# Substitutions in a minibinder against a bacterial DNA repair methyltransferase

An arginine, long and positively charged, stood out from a helix of otherwise mostly small residues at the site addressed here. The target was a bacterial methylated-DNA--protein-cysteine methyltransferase, and the binder was a 72-residue minibinder.

Target sequence: MKRYCTIKTPLGDMVALAEGDELSGLWFTDQKYVPADAGDRMHDQDHPLFAELRRQLDAYFAGMLQTFDLPLAPQGTPFQMAVWELLRTIPPGTTTSYGALAVRMAQGRGGRITSARAVGSAVGRNPIDIIIPCHRVIGADGSLTGYAGGLKRKAALLALERGGGLPPG

Starting binder sequence: SSSMSSSELVRRSSRLRRRIEREGGSSASAADRREALRLIDSIAQRFQFSDGDDEDDDELDRLFAFFLDFLQ

This is the structural model for those sequences.
């Protein structure tokens, strides 16, 4: 049985999804690639994981938290999970490019060829927004490119992590 | 909104691949390596939310693999 709750944030409402005591999803309610609901989710506002998630998200948006400390269980192919694990190594306040990410993926796989479709798709289908920091992947030319939650949110997250605070509103 | 079309990506990537192949591996210029990095970046980000052109997508994957190998 999966458990979920809605979390209010300064950037809009999010849904958090837990499998057991591990976070398996976190997404903005109006974003692209919202995971399908198989009818097996139970609302559980008081789940201890969600209480801790709210506390850390509140601290993050206040500029008081640099790294999240929560048990994660993202679901995907082994390649997707490898990409998401690599994304977790990008420090807050920094960015990388899709090209640099692809090179690092190839190196970590013993030089095996990696498809552009697999790399791009894995970044776009990140199941745990913010905590798996796909918003830190930008174009080599500095362009924001895309974000499942929208480019305004991507810009806000990057600015917050660099100490710029959230935009008004 | 100013992203390169898939056909233009194919054209630019194919041009660089041919240049690299003509040079025969005798020397890899820093300019060619920088351009290869920019091209794999553009190709990978195209697939982030792609509902795109299937014919170009296969060729882009082949060019991507070529440039990753060149950069190793």
């Amino acid at each position: 049985m999966k458990r979920y709750c809605t979390i209010k944030t300064p950037l809009g409402d999010m849904v958090a999804l837990a499998e057991g005591d591990e976070l398996s999803g976190l997404w903005f309610t109006d974003q692209k690639y919202v995971p399908a609901d198989a009818g097996d989710r139970m609302h559980d506002q008081d789940h201890p994981l969600f209480a801790e998630l709210r506390r850390q998200l509140d601290a993050y948006f206040a500029g008081m938290l640099q790294t999240f400390d929560l048990p994660l269980a993202p679901q995907g192919t082994p390649f997707q999970m490898a990409v998401w694990e690599l994304l977790r190594t990008i420090p807050p306040g920094t960015t990388t490019s899709y090209g640099a990410l692809a090179v690092r993926m190839a190196q970590g796989r013993g030089g095996r060829i990696t498809s552009a479709r697999a790399v791009g798709s894995a970044v776009g289908r990140n199941p745990i927004d913010i905590i798996i920091p796909c918003h830190r992947v930008i174009g080599a030319d500095g362009s924001l490119t895309g974000y499942a939650g929208g480019l305004k949110r991507k810009a806000a997250l990057l600015a917050l992590e660099r100490g710029g605070g959230l935009p008004p509103g | 909104s100013s992203s390169m079309s898939s056909s233009e990506l194919v054209r630019r990537s194919s041009r660089l691949r041919r240049r690299i192949e003509r040079e025969g591996g005798s020397s890899a210029s820093a300019a060619d390596r920088r351009e290869a990095l920019r091209l794999i970046d553009s190709i990978a980000q195209r697939f982030q939310f792609s509902d795109g052109d299937d014919e170009d997508d296969d060729e882009l994957d082949r060019l991507f693999a070529f440039f990753l190998d060149f950069l190793q």

All structures and outcomes were computed rather than measured, with the effect of each substitution inferred from how a model rated the predicted interface.

The binder's second helix began by lying across target Tyr98 and Gly99, with the following loop reaching target Lys32 and Tyr33. Its third helix faced target Ala102, Ala116 and that arginine, Arg117. Each trial was built on the template, meaning the best design up to that point.

## 1. Ala44 to Met

Binder Ala44, in the second helix, rested against target Tyr98. Replacing it with methionine left predicted binding about the same, and the template stood. The longer side chain kept Tyr98 and also reached target Ala102 and Val119, so there appeared to be room here, but little reward for filling it.

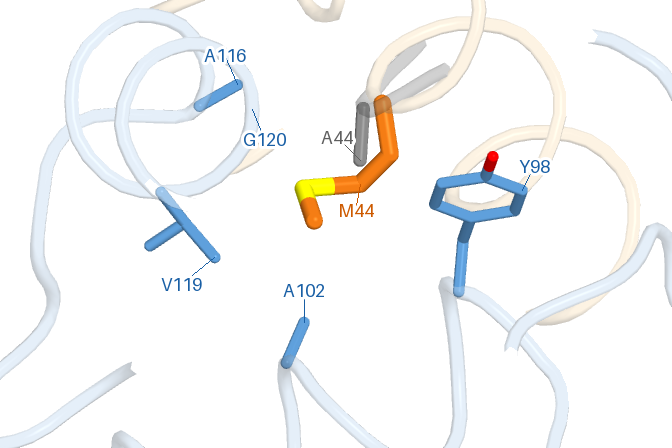
Binder Ala44 to Met, with the old side chain in gray, the new one in orange, and target residues including Tyr98, Ala102 and Val119 in blue. Each close-up shows one of several predicted models, with close polar atoms joined by dashes; only those that persist from model to model count as bonds in the text.

## 2. Leu37 to Tyr

Earlier in the same helix, binder Leu37 only grazed target Gly99 and Val103. Tyrosine was expected neither to help nor to hurt, and was not kept. It lay against target Gly99, Ala100 and Val103 and hydrogen-bonded to the Ala100 backbone. That bond may simply have replaced one to water.

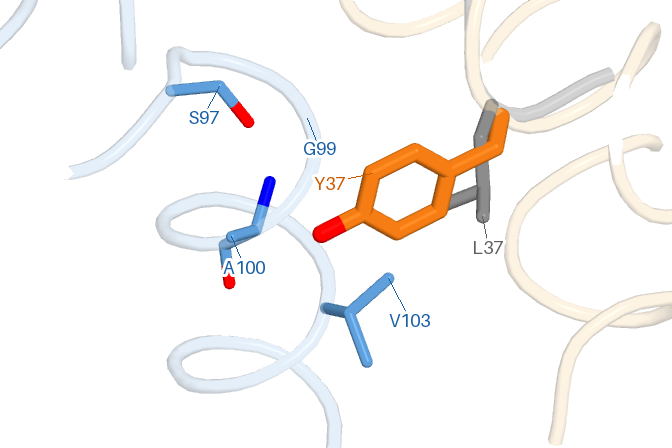
Binder Leu37 to Tyr beside target Gly99, Ala100 and Val103.

## 3. Phe49 to Tyr, Phe64 to Leu and Gln72 to Gly

In the binder's loop, Phe49 sat between target Lys32 and Tyr33 and the stretch from Gly146 to Ala148. Binder Phe64, in the third helix, covered target Ala102, Ser115 and Ala116, while the terminal Gln72 brushed target Val103, Ala106 and Gln107.

Predicted binding was far weaker, and the template was unchanged. The variant could not be placed reliably, leaving no new contacts to read. Disturbing two aromatic contacts at once was a plausible cause, but no single substitution could be blamed.

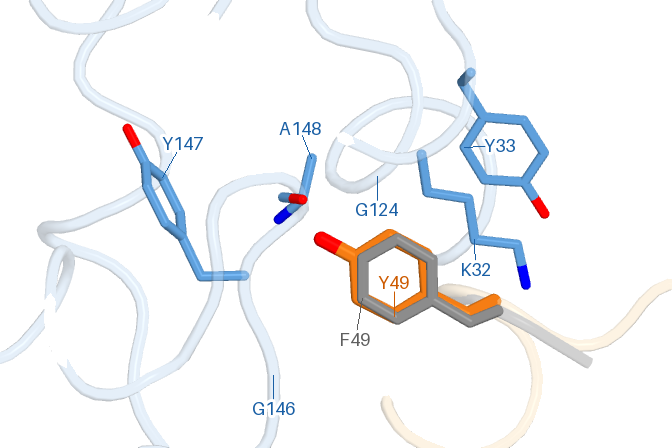
Binder Phe49 to Tyr with target Lys32, Tyr33 and Gly146 to Ala148.

## 4. Ile43 to Phe

Binder Ile43, in the second helix, made only glancing contact with target Ala116. Phenylalanine was predicted to improve binding, and this design became the template.

The ring lay against target Arg117, and its neighbours adjusted: binder Leu37 met target Gly99, binder Ala44 traded target Tyr98 for Ala116, and the backbone of binder Phe47 hydrogen-bonded to target Arg125. The gain may have come from this resettling of the helix as much as from the ring's own contact.

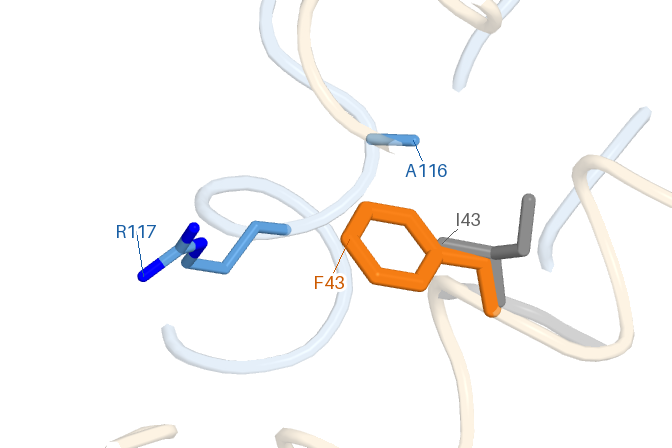
Binder Ile43 to Phe next to target Ala116 and Arg117.

## 5. Asp41 to Glu, Phe47 to Leu and Asp51 to His

From the second helix, binder Asp41 hydrogen-bonded to the backbone of target Tyr98, Gly99 and Ala140. Binder Phe47 leaned on target Arg117 and Ser121, and binder Asp51, in the loop, formed a salt bridge with target Arg125.

The combination was expected to hurt badly and was discarded. No dependable pose emerged. Lengthening a hydrogen-bonding side chain, removing a ring and removing a charge could each have contributed.

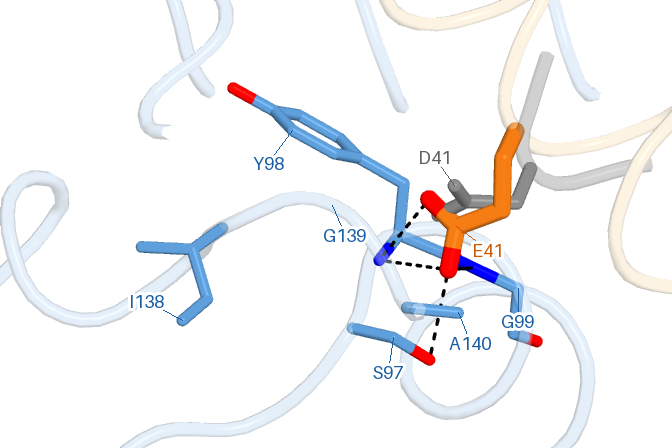
Binder Asp41 to Glu among target Tyr98, Gly99, Gly139 and Ala140.

## 6. Phe43 to Leu

The template's Phe43 rested on target Arg117. With leucine there, predicted binding was weaker, so phenylalanine stayed. Leucine merely skimmed target Ala116, as isoleucine had, and the backbone bonds from binder Phe47 and Gln48 to target Arg125 disappeared. This partial reversal of trial 4 suggested that position 43 influenced how the helix sat.

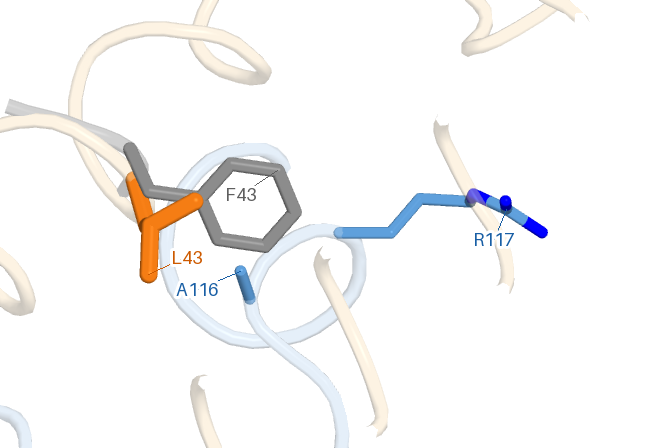
Binder Phe43 to Leu beside target Ala116 and Arg117.

## 7. Ser2 to Asn

Near the binder's amino terminus, Ser2 lay just within reach of target Asp141. Asparagine made no appreciable difference to predicted binding and was not adopted. It found no consistent partner on the target, as might be expected of a loose chain end.

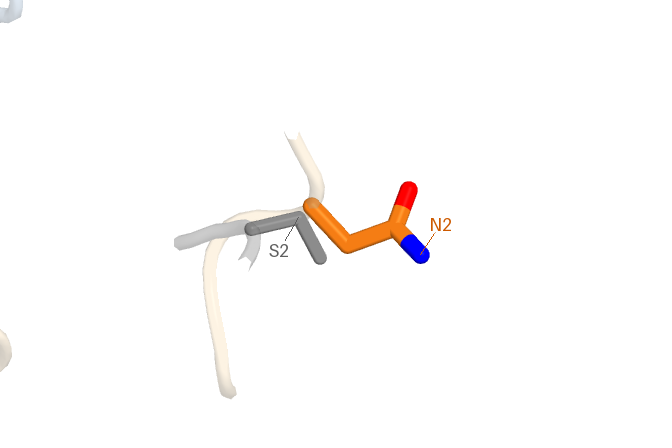
Binder Ser2 to Asn, with no target residue near enough to be drawn.

## 8. Asp61 to Glu

In the template, Asp61 of the binder's third helix formed a salt bridge with target Arg117. Glutamate was expected to help, and it was carried forward with Phe43.

Glu61 kept the salt bridge, lay along target Ser115, Ala116 and Arg117, and hydrogen-bonded to the backbone of the last two, as aspartate had in the starting design. These residues began a target helix, where exposed backbone amides suit a carboxylate, and the extra methylene probably made them easier to reach. Meanwhile, binder Phe43 lost its contact with Arg117, so that contact was apparently dispensable.

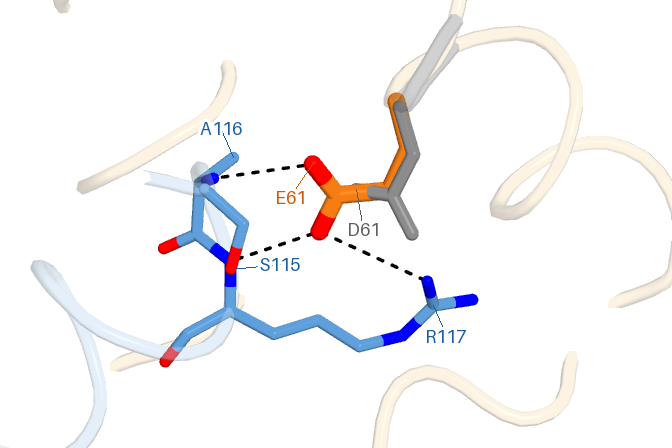
Binder Asp61 to Glu with target Ser115, Ala116 and Arg117.

## 9. Asp41 to Val, Gln48 to Thr and Phe64 to Ser

Binder Asp41 held the backbone of target Tyr98, Gly99 and Ala140. Binder Gln48, at the end of the second helix, hydrogen-bonded to Tyr98 and touched target Gly124, while binder Phe64 covered target Ala102 and Thr114 to Ala116.

Together the substitutions were predicted to impair binding severely, and none was kept. There was no trustworthy pose to inspect. Valine's side chain could not have made aspartate's hydrogen bonds, nor could serine have matched a phenyl ring's surface, but the three effects were not separable.

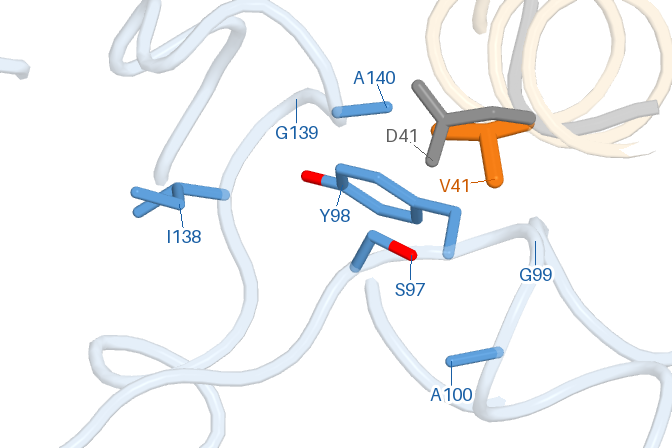
Binder Asp41 to Val, with the variant laid onto the earlier design's pose, near target Tyr98, Gly99 and Ala140.

## 10. Phe49 to Leu, Gly52 to Lys and Glu61 to Arg

Binder Phe49 nestled among target Lys32, Tyr33, Gly124 and Gly146 to Ala148. Target Arg117 was engaged both by the backbone of binder Gly52, in the loop, and by the carboxylate of binder Glu61. Predicted binding weakened with the three substitutions, and the template stood.

Leu49 touched target Gly146 and made backbone hydrogen bonds to Lys32 and Tyr33, while Lys52 had no stable partner. Arg61 lost glutamate's bonds and put a positive charge close to Arg117. Repulsion was a reasonable suspect, although it was not tested alone.

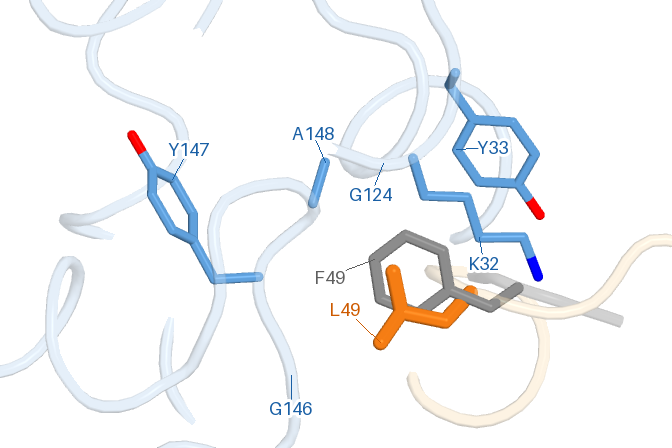
Binder Phe49 to Leu among target Lys32, Tyr33, Gly146 and Tyr147.

## 11. Asp41 to Ser

Binder Asp41 bridged two target segments, bonding to the backbone at Tyr98 and Gly99 and at Ala140, and pressing against Gly139. Serine was expected to hurt and was set aside. It kept the bonds to Tyr98 and Gly99 but no longer reached Gly139 or Ala140. The loss of that bridge, of the negative charge, or of both probably accounted for the result.

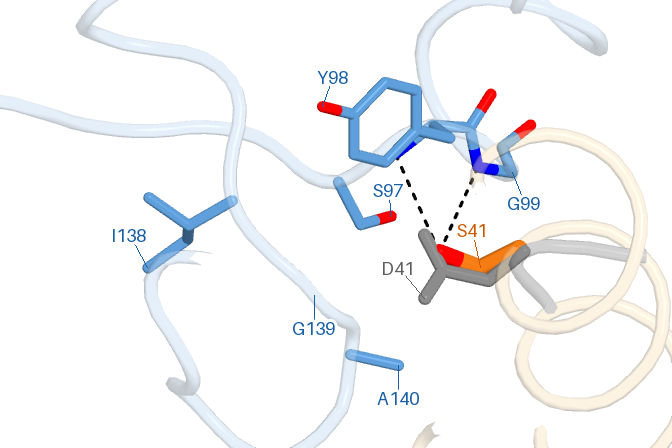
Binder Asp41 to Ser with target Tyr98, Gly99, Gly139 and Ala140.

## 12. Asp41 to Asn

The same binder aspartate, bonded to target Tyr98, Gly99 and Ala140, was next replaced by a neutral residue of nearly identical shape. Asparagine was predicted to impair binding, so Asp41 remained.

Asn41 still touched target Gly139 and Ala140 but, like serine, hydrogen-bonded only to Tyr98 and Gly99. Size alone therefore seemed insufficient. The backbone here, at the start of another target helix, likely preferred a charged group with two accepting oxygens.

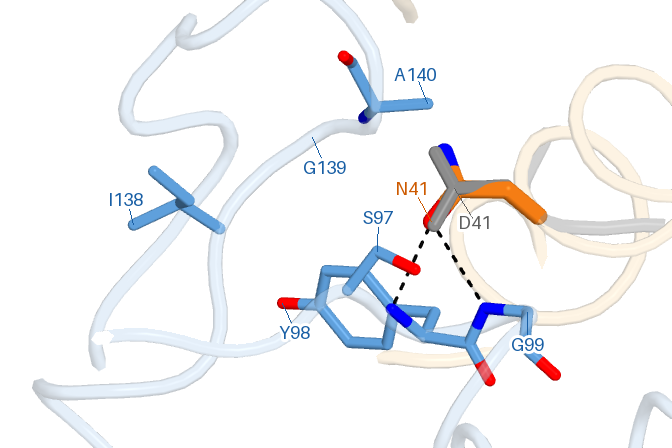
Binder Asp41 to Asn beside target Tyr98, Gly99, Gly139 and Ala140.

## 13. Phe43 to Tyr

By now binder Phe43 only brushed target Ala116. Adding a hydroxyl to the ring gave weaker predicted binding, and the template was retained.

Tyr43 made fuller contact with target Ala116 and Arg117, but binder Asp41, Ala44 and Phe47 lost their packing against target Gly99, Val119 and Ala116, respectively. Closer contact at this position may have come at the expense of the rest of the helix.

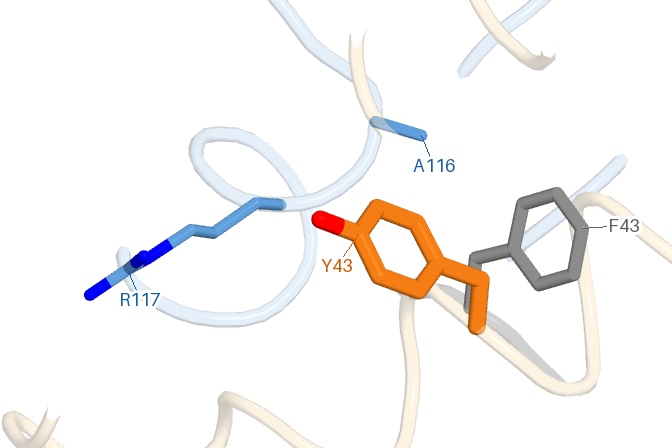
Binder Phe43 to Tyr next to target Ala116 and Arg117.

## 14. Phe43 to Met, Gln48 to Val and Phe49 to Ile

Binder Phe43 grazed target Ala116, and binder Gln48 hydrogen-bonded to target Tyr98 and touched Gly124. Binder Phe49 spanned the target loops bearing Tyr33 and Tyr147. Predicted binding was stronger with the three substitutions, and all entered the template.

Met43 remained marginal. Val48 gave up the hydrogen bond and fitted against target Tyr98, Gly120 and Gly146. Ile49 touched Gly146 and Tyr147, with backbone hydrogen bonds to target Lys32 and Tyr33. Target Arg117 also changed partners, gaining a salt bridge to binder Asp57 and losing those to binder Asp58 and Glu61. Compact, branched side chains may have suited this glycine-rich surface, but the credit belonged to the set.

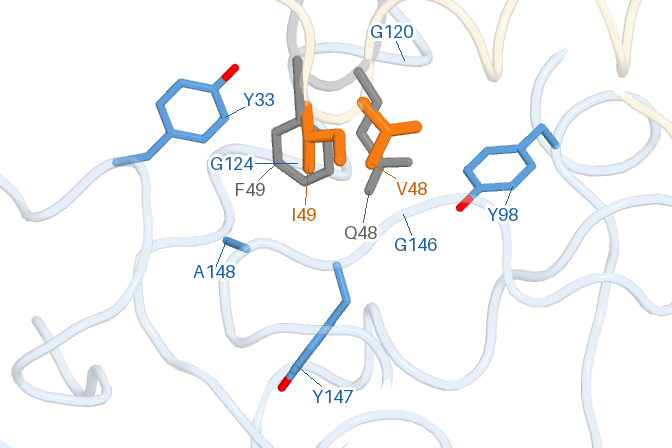
Binder Gln48 to Val and Phe49 to Ile among target Tyr33, Tyr98, Gly120, Gly146 and Tyr147.

## 15. Phe47 to His

Binder Phe47, in the second helix, lay over target Ala116, Arg117 and Gly120, with its backbone bonded to target Arg125. Predicted binding held roughly level with histidine, and the template kept phenylalanine. His47 reproduced all those contacts, although binder Ile49 lost its backbone bond to target Lys32. A smaller, more polar ring was apparently adequate.

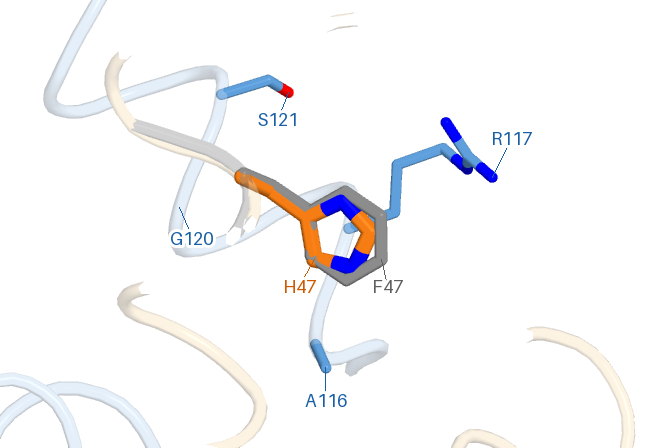
Binder Phe47 to His with target Ala116, Arg117, Gly120 and Ser121.

## 16. Asp57 to Glu

Binder Asp57, in the third helix, formed a salt bridge with target Arg117. Lengthening it to glutamate was expected to have little effect, and the template did not change. Glu57 preserved the bridge and added some packing against the arginine. Either acid seemed to supply the charge, and unlike Glu61 in trial 8, the longer one gained no bonds to the target backbone.

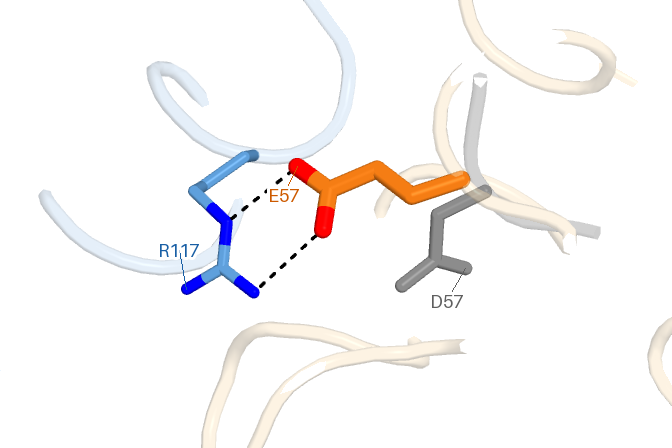
Binder Asp57 to Glu beside target Arg117.

## 17. Met43 to Arg

Binder Met43 sat at the edge of the interface, scarcely meeting target Ala116. Arginine was predicted to impair binding greatly and was rejected.

Arg43 pressed against Ala116 and brought its charge close to target Arg117. Binder Ile40 lost target Gly99, and binder Phe47 lost target Ala116 and Gly120. Repulsion probably disturbed the helix, even from a position that had made little contact.

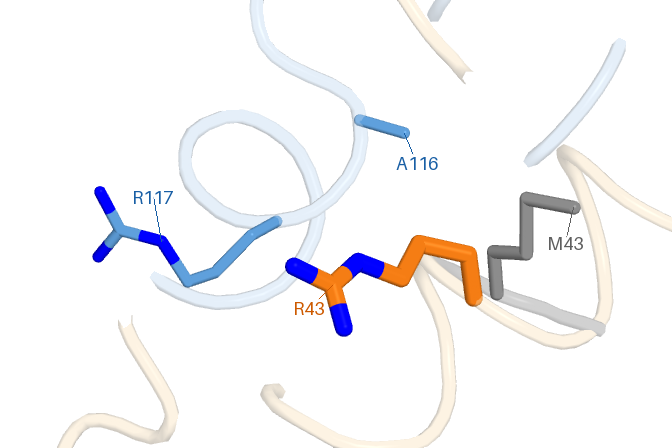
Binder Met43 to Arg next to target Ala116 and Arg117.

## The final design

The best design was the template from trial 14, whose predicted binding was far stronger than that of the start, with a confidently modelled interface. Its net substitutions were Ile43 to Met, Gln48 to Val, Phe49 to Ile and Asp61 to Glu.

Final binder sequence: SSSMSSSELVRRSSRLRRRIEREGGSSASAADRREALRLIDSMAQRFVISDGDDEDDDELERLFAFFLDFLQ

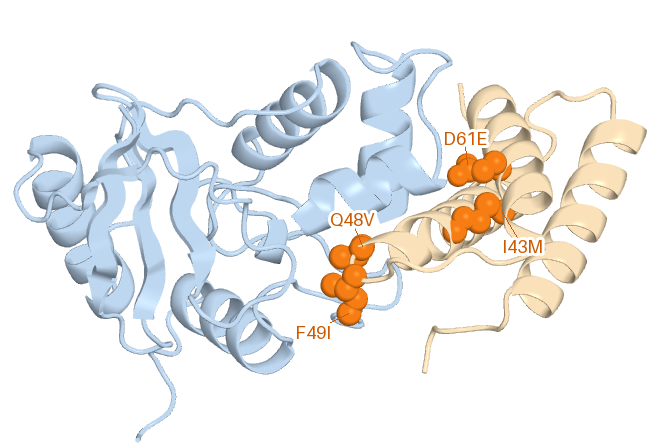
The whole final complex, with the target in pale blue, the binder in pale orange and the side chains that differ from the start as orange spheres.

## What this target wanted from a binder

The predictions favored a carboxylate at the start of each of two target helices. At binder position 41, aspartate linked the backbone of target Tyr98 and Gly99 to Ala140, and neither serine nor asparagine matched it. At binder position 61, glutamate was preferred to aspartate against target Ala116 and Arg117. Further acids met the target's arginines in the final model, with binder Asp53 and Asp57 at Arg117 and binder Asp51 at Arg125.

Around these polar contacts, the favored design used nonpolar packing. Binder Val48 and Ile49, supported only as a set with Met43, lay against the surface around target Gly146. Binder position 47 accepted either phenylalanine or histidine, and binder Phe64 and Leu68 covered the patch around target Ala102, though neither was varied alone. Extra bulk at binder positions 37 and 44 brought no predicted gain.

The predictions argued against neutralizing binder Asp41, and against leucine or tyrosine in place of phenylalanine at position 43. They also disfavored positive charge beside target Arg117, clearly at binder position 43 and possibly at 61.